# Shaping a minibinder against a DUF4364 family protein

The site on this DUF4364 family protein from Eubacteriales posed a problem of mixed chemistry. Arginines and glutamates lay among small nonpolar patches, spread over strands, loops and helices. A binder had to cover the nonpolar surface while leaving the nearby charges either paired or in water. All structures and binding changes described here were computed predictions, not observations.

Target sequence: MTTGYLREKDDIKYFILFAMSQLPFPVGEPDLLDICLIDDAFGYFEFSEAFAELQSTGHVRRLEDEEGKAVYTITPLGREAAQIFQEDLPISVRDKAQTAAARVVRKIRRDSSITAFHTPGENGTFQVHLAISDPQETVLSMDVLVMNSRQCALVEENFRQNAESVYSDILKILLAEKSSEE

Starting minibinder, 73 residues: MSSGRVSVRIRIPLREAGSDRYIPPIVETFEYAEDDDEARELVRELQQLVAEGADAEEILEQVFRIDEYLASQ

Structure prediction before any mutation:
Amino acid sequence: MTTGYLREKDDIKYFILFAMSQLPFPVGEPDLLDICLIDDAFGYFEFSEAFAELQSTGHVRRLEDEEGKAVYTITPLGREAAQIFQEDLPISVRDKAQTAAARVVRKIRRDSSITAFHTPGENGTFQVHLAISDPQETVLSMDVLVMNSRQCALVEENFRQNAESVYSDILKILLAEKSSEE
Amino acid sequence: MSSGRVSVRIRIPLREAGSDRYIPPIVETFEYAEDDDEARELVRELQQLVAEGADAEEILEQVFRIDEYLASQ
């Protein structure tokens, strides 16, 4: 049974390394958990134990983001191990890991292309700056006046979570024809 | 007695290979003996890759070279 196959610690390590080999840049632990704990093959404790060992043996490298939070990448040693042992993972397990990794990569790429922050305005107001970028052009850019910092947080969080829908809805409204009024 | 220690903290933008897309940067600190010319050169090479806008693959490869060298000391 595929689930039972992944409960041994060495099998969990090979799975983690395979999943990380699909990532083109360092990611944080929450993203790794999203990739590795997608089904009931093993839990957080088993992940944490295997993951700590991969770090101690030099298969995974801990780095820091600008906020001082940990991000992780597979090392050349880890990538070699992933390649050597990938055939020991059932195809269905590898497909699942690839799919989950791709979803996380798309999320990170989307979030990296999504801008949401604010600057102070007049009389205690704020300007919230929102943008969607792609490598060669700005897709959407707007500045929105809000009245307080709570509104800043709501607008920024909702935009980060729903940017594509916001863009689609704006286009739908702005491209709408006024035939019913004519 | 060994010479003093150097600590170099580097902010490293990460550009995805084959793209102009940047993902959030990493910050790395490297520590080595002041008189370790090889470590200094390897760290200088990383700084040059950053200045040249090298992609994440090239940058991480250099980070691993530094790691390997420092572990062998």
């Amino acid at each position: 049974m595929t689930t039972g196959y992944l409960r041994e610690k060495d099998d969990i390590k090979y799975f983690i390394l395979f999943a990380m080999s699909q990532l083109p840049f360092p990611v944080g632990e929450p993203d790794l958990l999203d990739i590795c704990l997608i089904d009931d093959a093993f839990g957080y404790f088993e992940f944490s134990e295997a993951f700590a060992e991969l770090q101690s043996t030099g298969h995974v490298r801990r780095l820091e983001d600008e906020e001082g939070k940990a991000v992780y990448t597979i090392t050349p040693l880890g990538r070699e191990a992933a390649q050597i042992f990938q055939e020991d993972l059932p195809i269905s397990v590898r497909d699942k890991a690839q799919t989950a990794a791709a979803r996380v990569v798309r999320k990170i790429r989307r979030d990296s292309s999504i801008t949401a922050f604010h600057t102070p305005g007049e009389n205690g107001t704020f300007q919230v700056h929102l943008a969607i970028s792609d490598p060669q052009e700005t897709v959407l850019s707007m500045d929105v006046l809000v009245m307080n910092s709570r509104q800043c947080a709501l607008v920024e969080e909702n935009f980060r979570q729903n940017a594509e829908s916001v863009y689609s809805d704006i286009l739908k409204i702005l491209l709408a024809e006024k035939s019913s009024e004519e | 007695m060994s010479s003093g220690r150097v600590s170099v903290r580097i902010r490293i933008p990460l550009r995805e290979a084959g793209s102009d897309r940047y993902i959030p940067p990493i910050v790395e600190t490297f520590e080595y003996a002041e008189d370790d010319d090889e470590a200094r050169e390897l760290v200088r090479e990383l700084q040059q890759l950053v200045a040249e806008g090298a992609d994440a693959e090239e940058i991480l490869e250099q980070v691993f070279r530094i790691d390997e060298y420092l572990a062998s000391q």

Each variant was made from the best design so far, called the baseline, and compared with it.

## The paired strand and the loop before it

With P25H and V27H together, the binder's predicted affinity fell. Binder Val27, in strand 2, had made a backbone hydrogen bond with target Glu64, and both it and the loop residue Pro25 had rested against target Glu66. The histidines preserved these contacts. His25 added a backbone bond to Glu66 and contact with target Phe117, while binder Arg9 gained a salt bridge to Glu64. The contacts did not explain the loss, and neither mutation could be blamed alone.

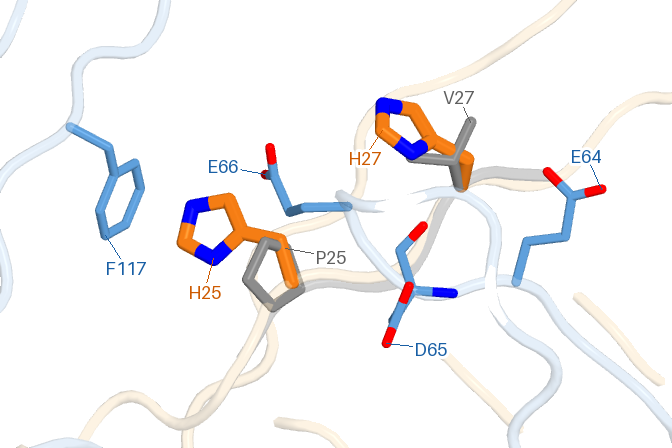
P25H and V27H near target Glu64, Glu66 and Phe117, with old side chains in gray (laid onto the new pose), new ones in orange and target residues in blue. Here and below, any dashes link polar atoms that lie close in one sampled model; the text counts only contacts that most of the models share.

I26V left the binder's modelled hold on the target much looser than the baseline's. Both side chains at this strand 2 position lay against target Leu63. Valine is one carbon smaller, so it probably covered that nonpolar patch less fully.

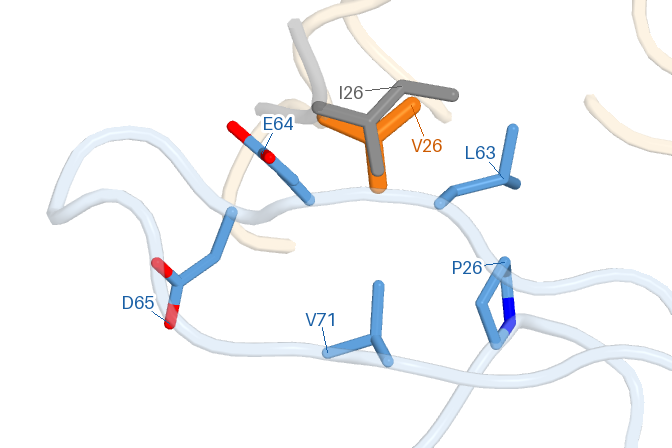
I26V beside target Leu63, Glu64 and Val71.

For I23V, the predicted binding outlook was positive, and this variant became the baseline. Valine sat against target Phe25, as isoleucine had, while its neighbour in the binder loop, Tyr22, gained contact with target Thr115. The benefit may have come from the loop settling differently.

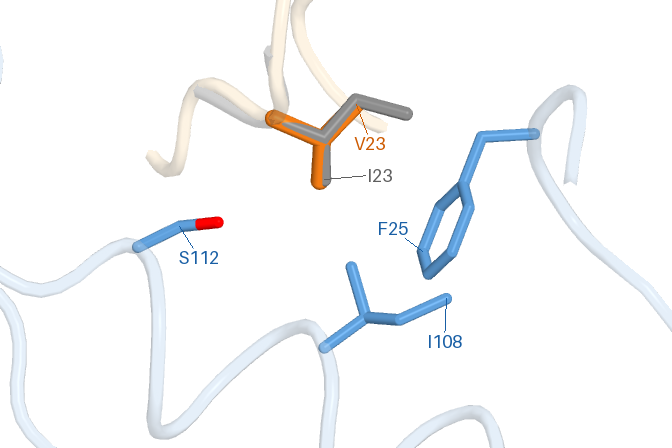
I23V near target Phe25, Ile108 and Ser112, with the old binder laid onto the new pose.

## Around the target's arginines

What happened to computed binding with F64E was that it dropped sharply. Binder Phe64, in helix 2, had spread its ring across target Arg61, Thr73, Thr75 and Pro76. Glutamate exchanged that packing for a salt bridge to Arg61, and binder Glu28 lost its contacts with target Leu63 and Glu64. An ion pair was apparently poor compensation for broad aromatic coverage.

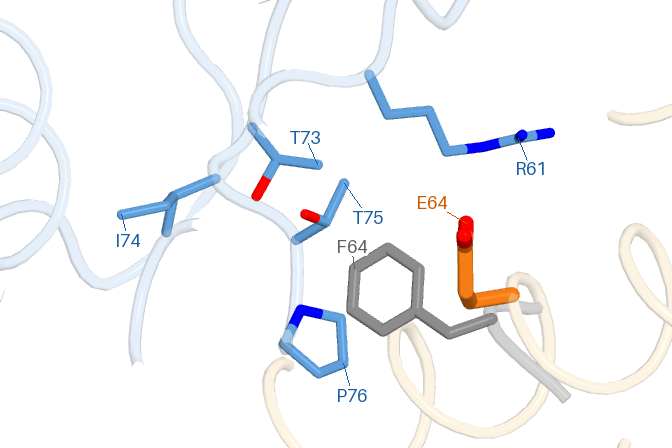
F64E facing target Arg61, Thr73, Thr75 and Pro76.

Next came E16D. It enhanced predicted binding and was carried forward with I23V. The shorter acid in the binder loop retained both the salt bridge to target Arg109 and the contact with target Phe25. Binder Ser19 now met Arg109, binder Val23 reached target Ile108, and the positive charge of binder Arg21 no longer sat close to Arg109. A snugger loop with less repulsion was a plausible explanation.

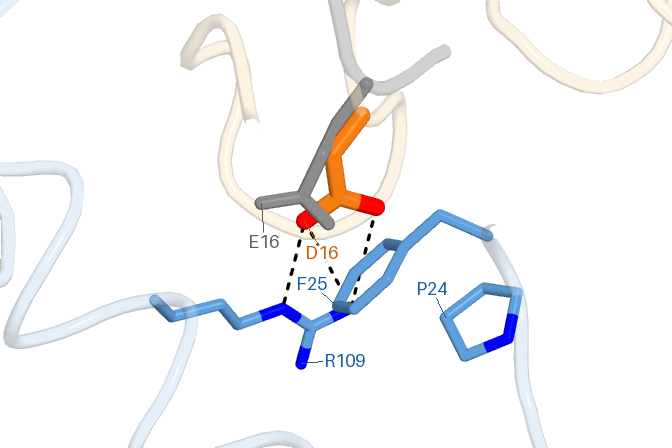
E16D beside target Pro24, Phe25 and Arg109.

With R21Q, predicted affinity stayed about where it was, and the baseline was retained. Glutamine at this loop position still hydrogen-bonded to the backbone of target Arg109, but gave up the arginine's contacts with target Ser133, Asp134 and Pro135. Those seemed to bring little net benefit.

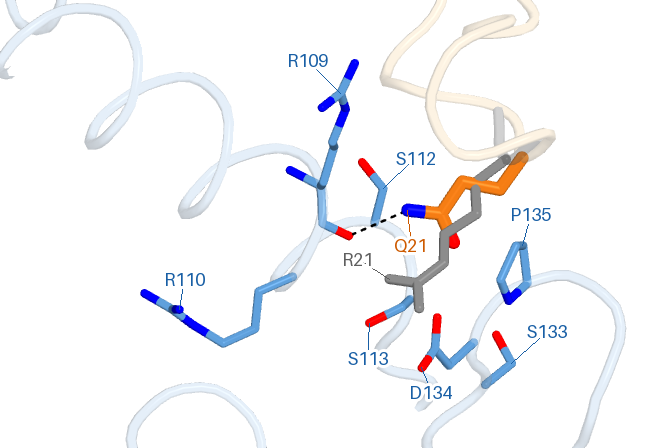
R21Q among target Arg109, Ser133, Asp134 and Pro135.

E28K left the binder's predicted grip looser. From strand 2, binder Glu28 had formed a salt bridge with target Arg61, leaned on target Leu63 and hydrogen-bonded to the backbone of target Glu64. Lysine only grazed Leu63. Reversing the charge removed a partner for Arg61 and probably introduced repulsion as well.

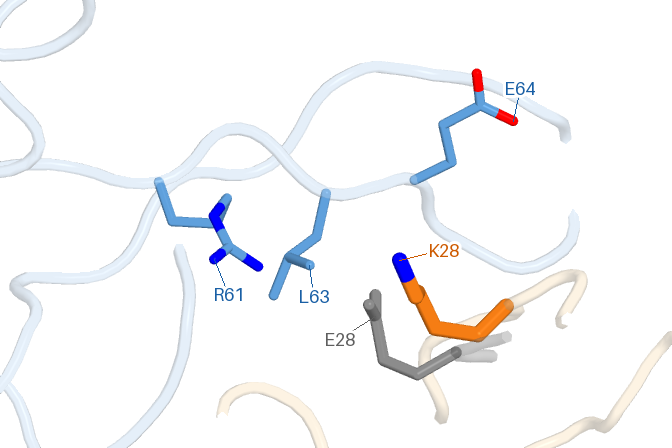
E28K opposite target Arg61, Leu63 and Glu64.

## The long loop and its flanking salt bridges

The computed outlook for Y22L was neutral, so tyrosine stayed. Binder Tyr22 had lain against target Thr115 and Phe117, whereas leucine merely brushed target Ser112. In this pose, the ring's packing appeared dispensable.

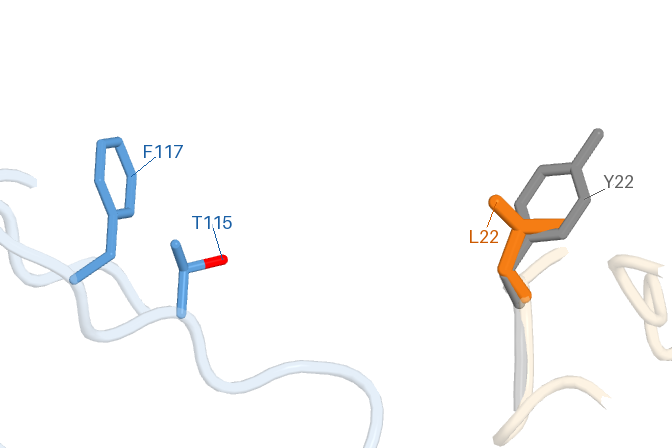
Y22L with target Thr115 and Phe117.

What D67E did to predicted binding was to lower it. Both acids at this helix 2 position formed a salt bridge with target Arg61. Binder Ile26 gained contact with target Glu64, but binder Glu28 lost its packing against target Leu63 and its hydrogen bond to the Glu64 backbone. Since binder residues 28 and 67 shared Arg61, lengthening one may have displaced the other.

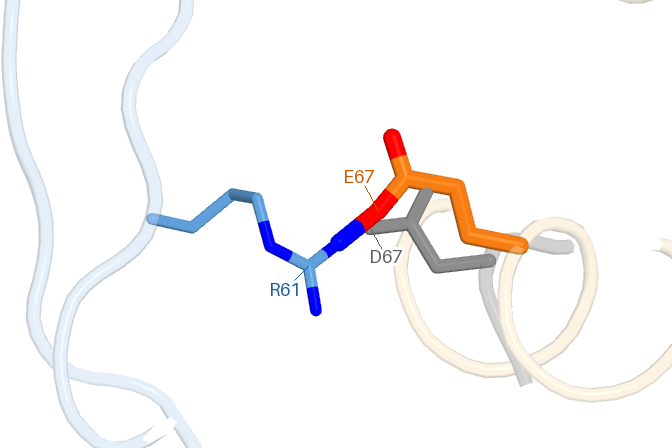
D67E beside target Arg61.

V23F was examined next. Modelled binding was essentially unaffected, and valine remained. The ring still met target Phe25 but no longer target Ile108, and contacts were reshuffled along the binder loop, with Asp16 leaving Phe25 and Asp20 reaching target Thr138. Because phenylalanine matched valine, the earlier gain over isoleucine could not be read as a simple preference for small side chains.

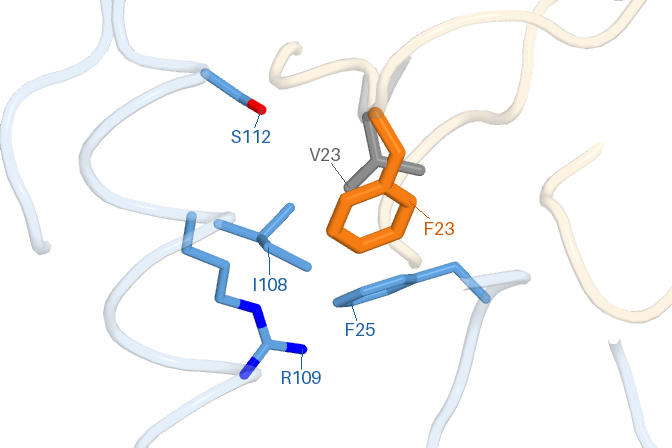
V23F near target Phe25, Ile108 and Arg109.

With R11L, the binder's expected affinity declined. Binder Arg11, in strand 1, had both touched target Glu66 and formed a salt bridge with it. Leucine kept only the packing, and binder Glu28 lost its hydrogen bond to the backbone of target Glu64. The arginine's pairing seemed to outweigh the cost of sitting near the like charge of target Arg160.

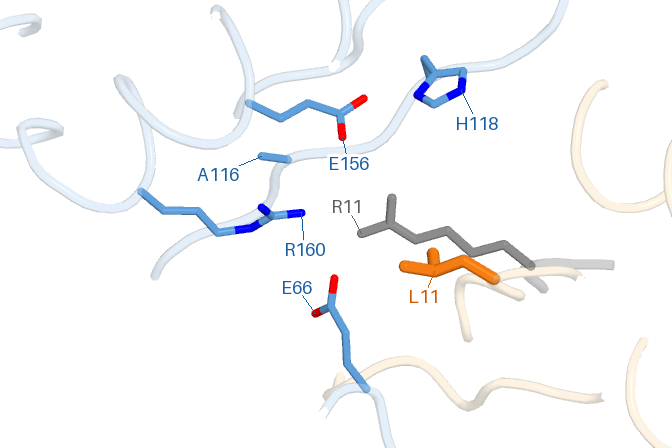
R11L with target Glu66, Glu156 and Arg160.

## The loop-to-strand junction and the interface rim

P25A and V63I together left the predicted hold tighter, and both joined the baseline. Binder Ala25 rested on target Glu66, as proline had. In helix 2, binder Val63 had only skimmed target Arg61 and Leu63, and Ile63 made just a glancing contact with Arg61. The pose shifted, bringing binder Ile26 against target Glu64. Removing proline's backbone constraint might have allowed this, but neither mutation was tried alone.

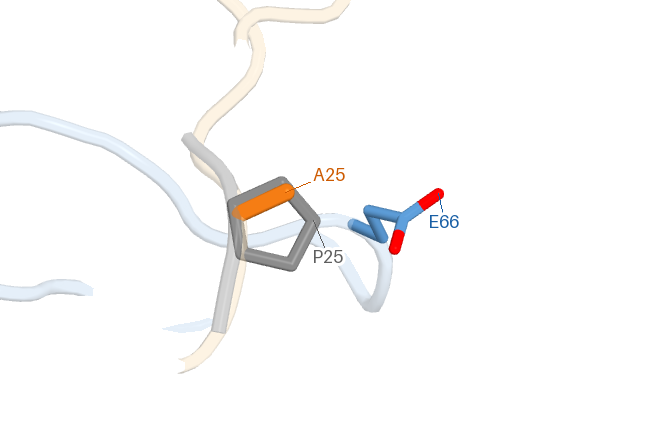
P25A beside target Glu66, with the old binder laid onto the new pose.

For E52Y, the modelled binding outlook was neutral, and the mutation was not kept. Either side chain at this helix 1 position scarcely reached target His118, probably leaving it too peripheral for its chemistry to matter.

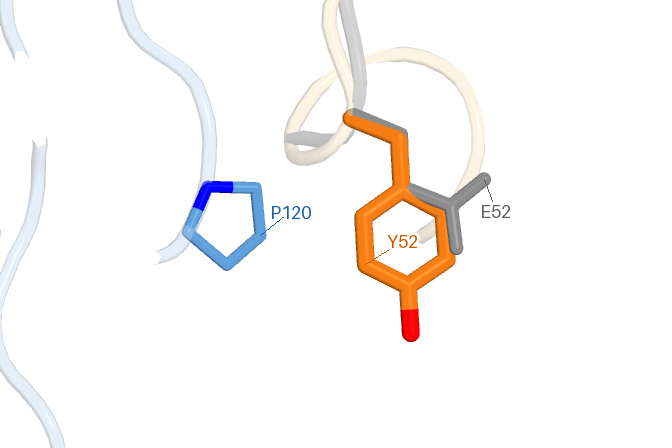
E52Y and target Pro120, with the old binder laid onto the new pose.

When S19K and A25R were combined, predicted binding went down steeply. In the binder loop, Ser19 had nestled against target Arg109 and Ala25 against target Glu66. Both longer replacements made only faint contact. Lysine may have been repelled by Arg109, and arginine formed no salt bridge despite the nearby target acids Asp65 and Glu66. Each mutation's share of the loss was unknown.

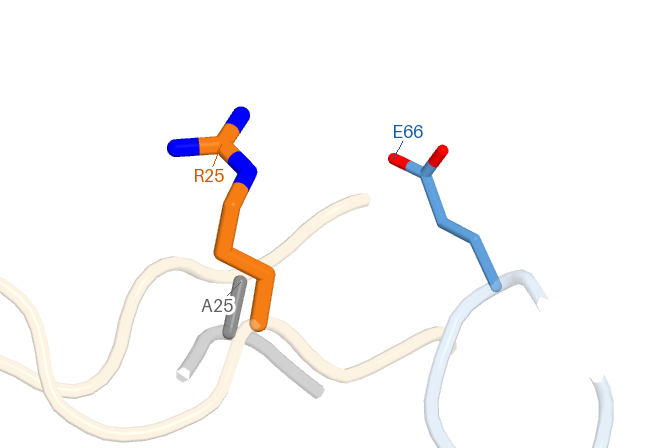
A25R near target Glu66.

R21L was then examined. It had little effect on predicted binding, and arginine stayed. Binder Arg21 had hydrogen-bonded to target Ser133 and to the backbone of target Arg109 and Ser112, while leucine simply lay against target Ser113. As with glutamine, the loss cost little, perhaps because such bonds compete with water.

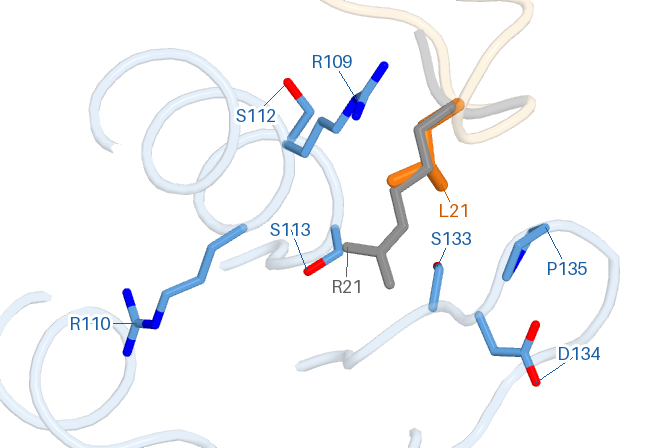
R21L among target Arg109, Ser112, Ser113 and Ser133.

## The face of helix 2

With F64V, computed affinity fell far below the baseline's. Valine kept contact with target Thr75 and Pro76 but did not reach target Arg61 or Thr73, as the ring had. Taken with F64E, this suggested that the position needed a broad side chain as well as a nonpolar one.

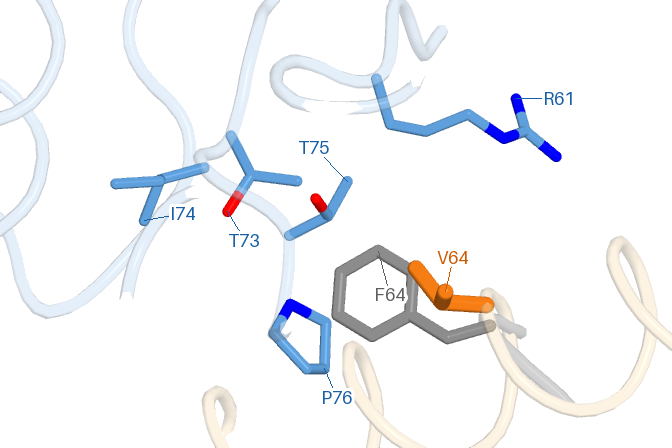
F64V facing target Arg61, Thr73, Thr75 and Pro76.

D67N left the binder's modelled hold looser. Asparagine, similar in size to aspartate but uncharged, still touched target Arg61 without forming the salt bridge. New contacts from binder Pro13 and Arg21 evidently did not compensate. Together with D67E, this implied that both charge and length mattered here.

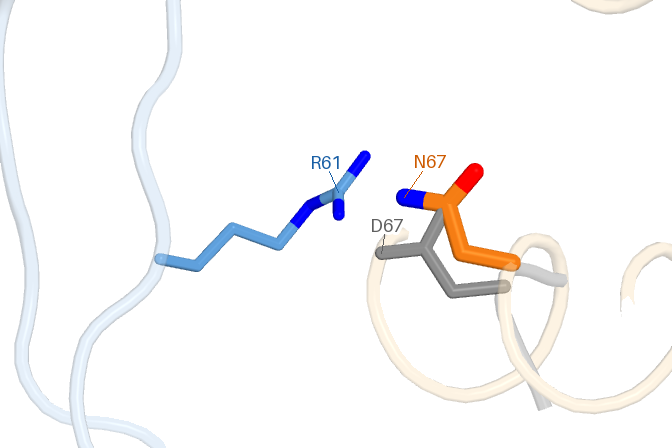
D67N beside target Arg61, with the old binder laid onto the new pose.

## The whole interface

The best design carried E16D, I23V, P25A and V63I. Its interface was modelled with confidence, and it was predicted to bind far better than the starting design.

Final sequence: MSSGRVSVRIRIPLRDAGSDRYVPAIVETFEYAEDDDEARELVRELQQLVAEGADAEEILEQIFRIDEYLASQ

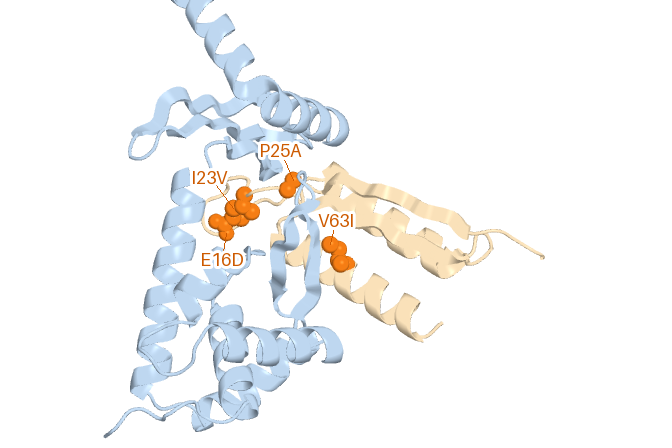
The final complex, with the target in pale blue, the binder in pale orange and side chains that differ from the start as orange spheres.

The predictions favored a binder that paired its strand 2 backbone with target Glu64 and matched the nearby nonpolar patches closely. That meant isoleucine at binder position 26 over target Leu63, and a broad aromatic ring at 64 across target Arg61, Thr73, Thr75 and Pro76. They also favored partners for the target's charges: binder Glu28 and Asp67 for target Arg61, binder Arg11 for target Glu66, and the short acid of binder Asp16 for target Arg109.

Valine or phenylalanine suited binder position 23 against target Phe25, while binder Ala25 and Ile63 were supported only as a pair. Binder positions 21, 22 and 52 tolerated the replacements tried, although Tyr22 was tested before it acquired its final hydrogen bonds to target Ile114, Ala116 and Arg160.

On the binder, the predictions argued against shrinking the side chain at 26 or 64, removing or reversing the paired charges at 11, 28 or 67, and lengthening the acid at 67. They also disfavored histidines at both 25 and 27, and long positive side chains at both 19 and 25.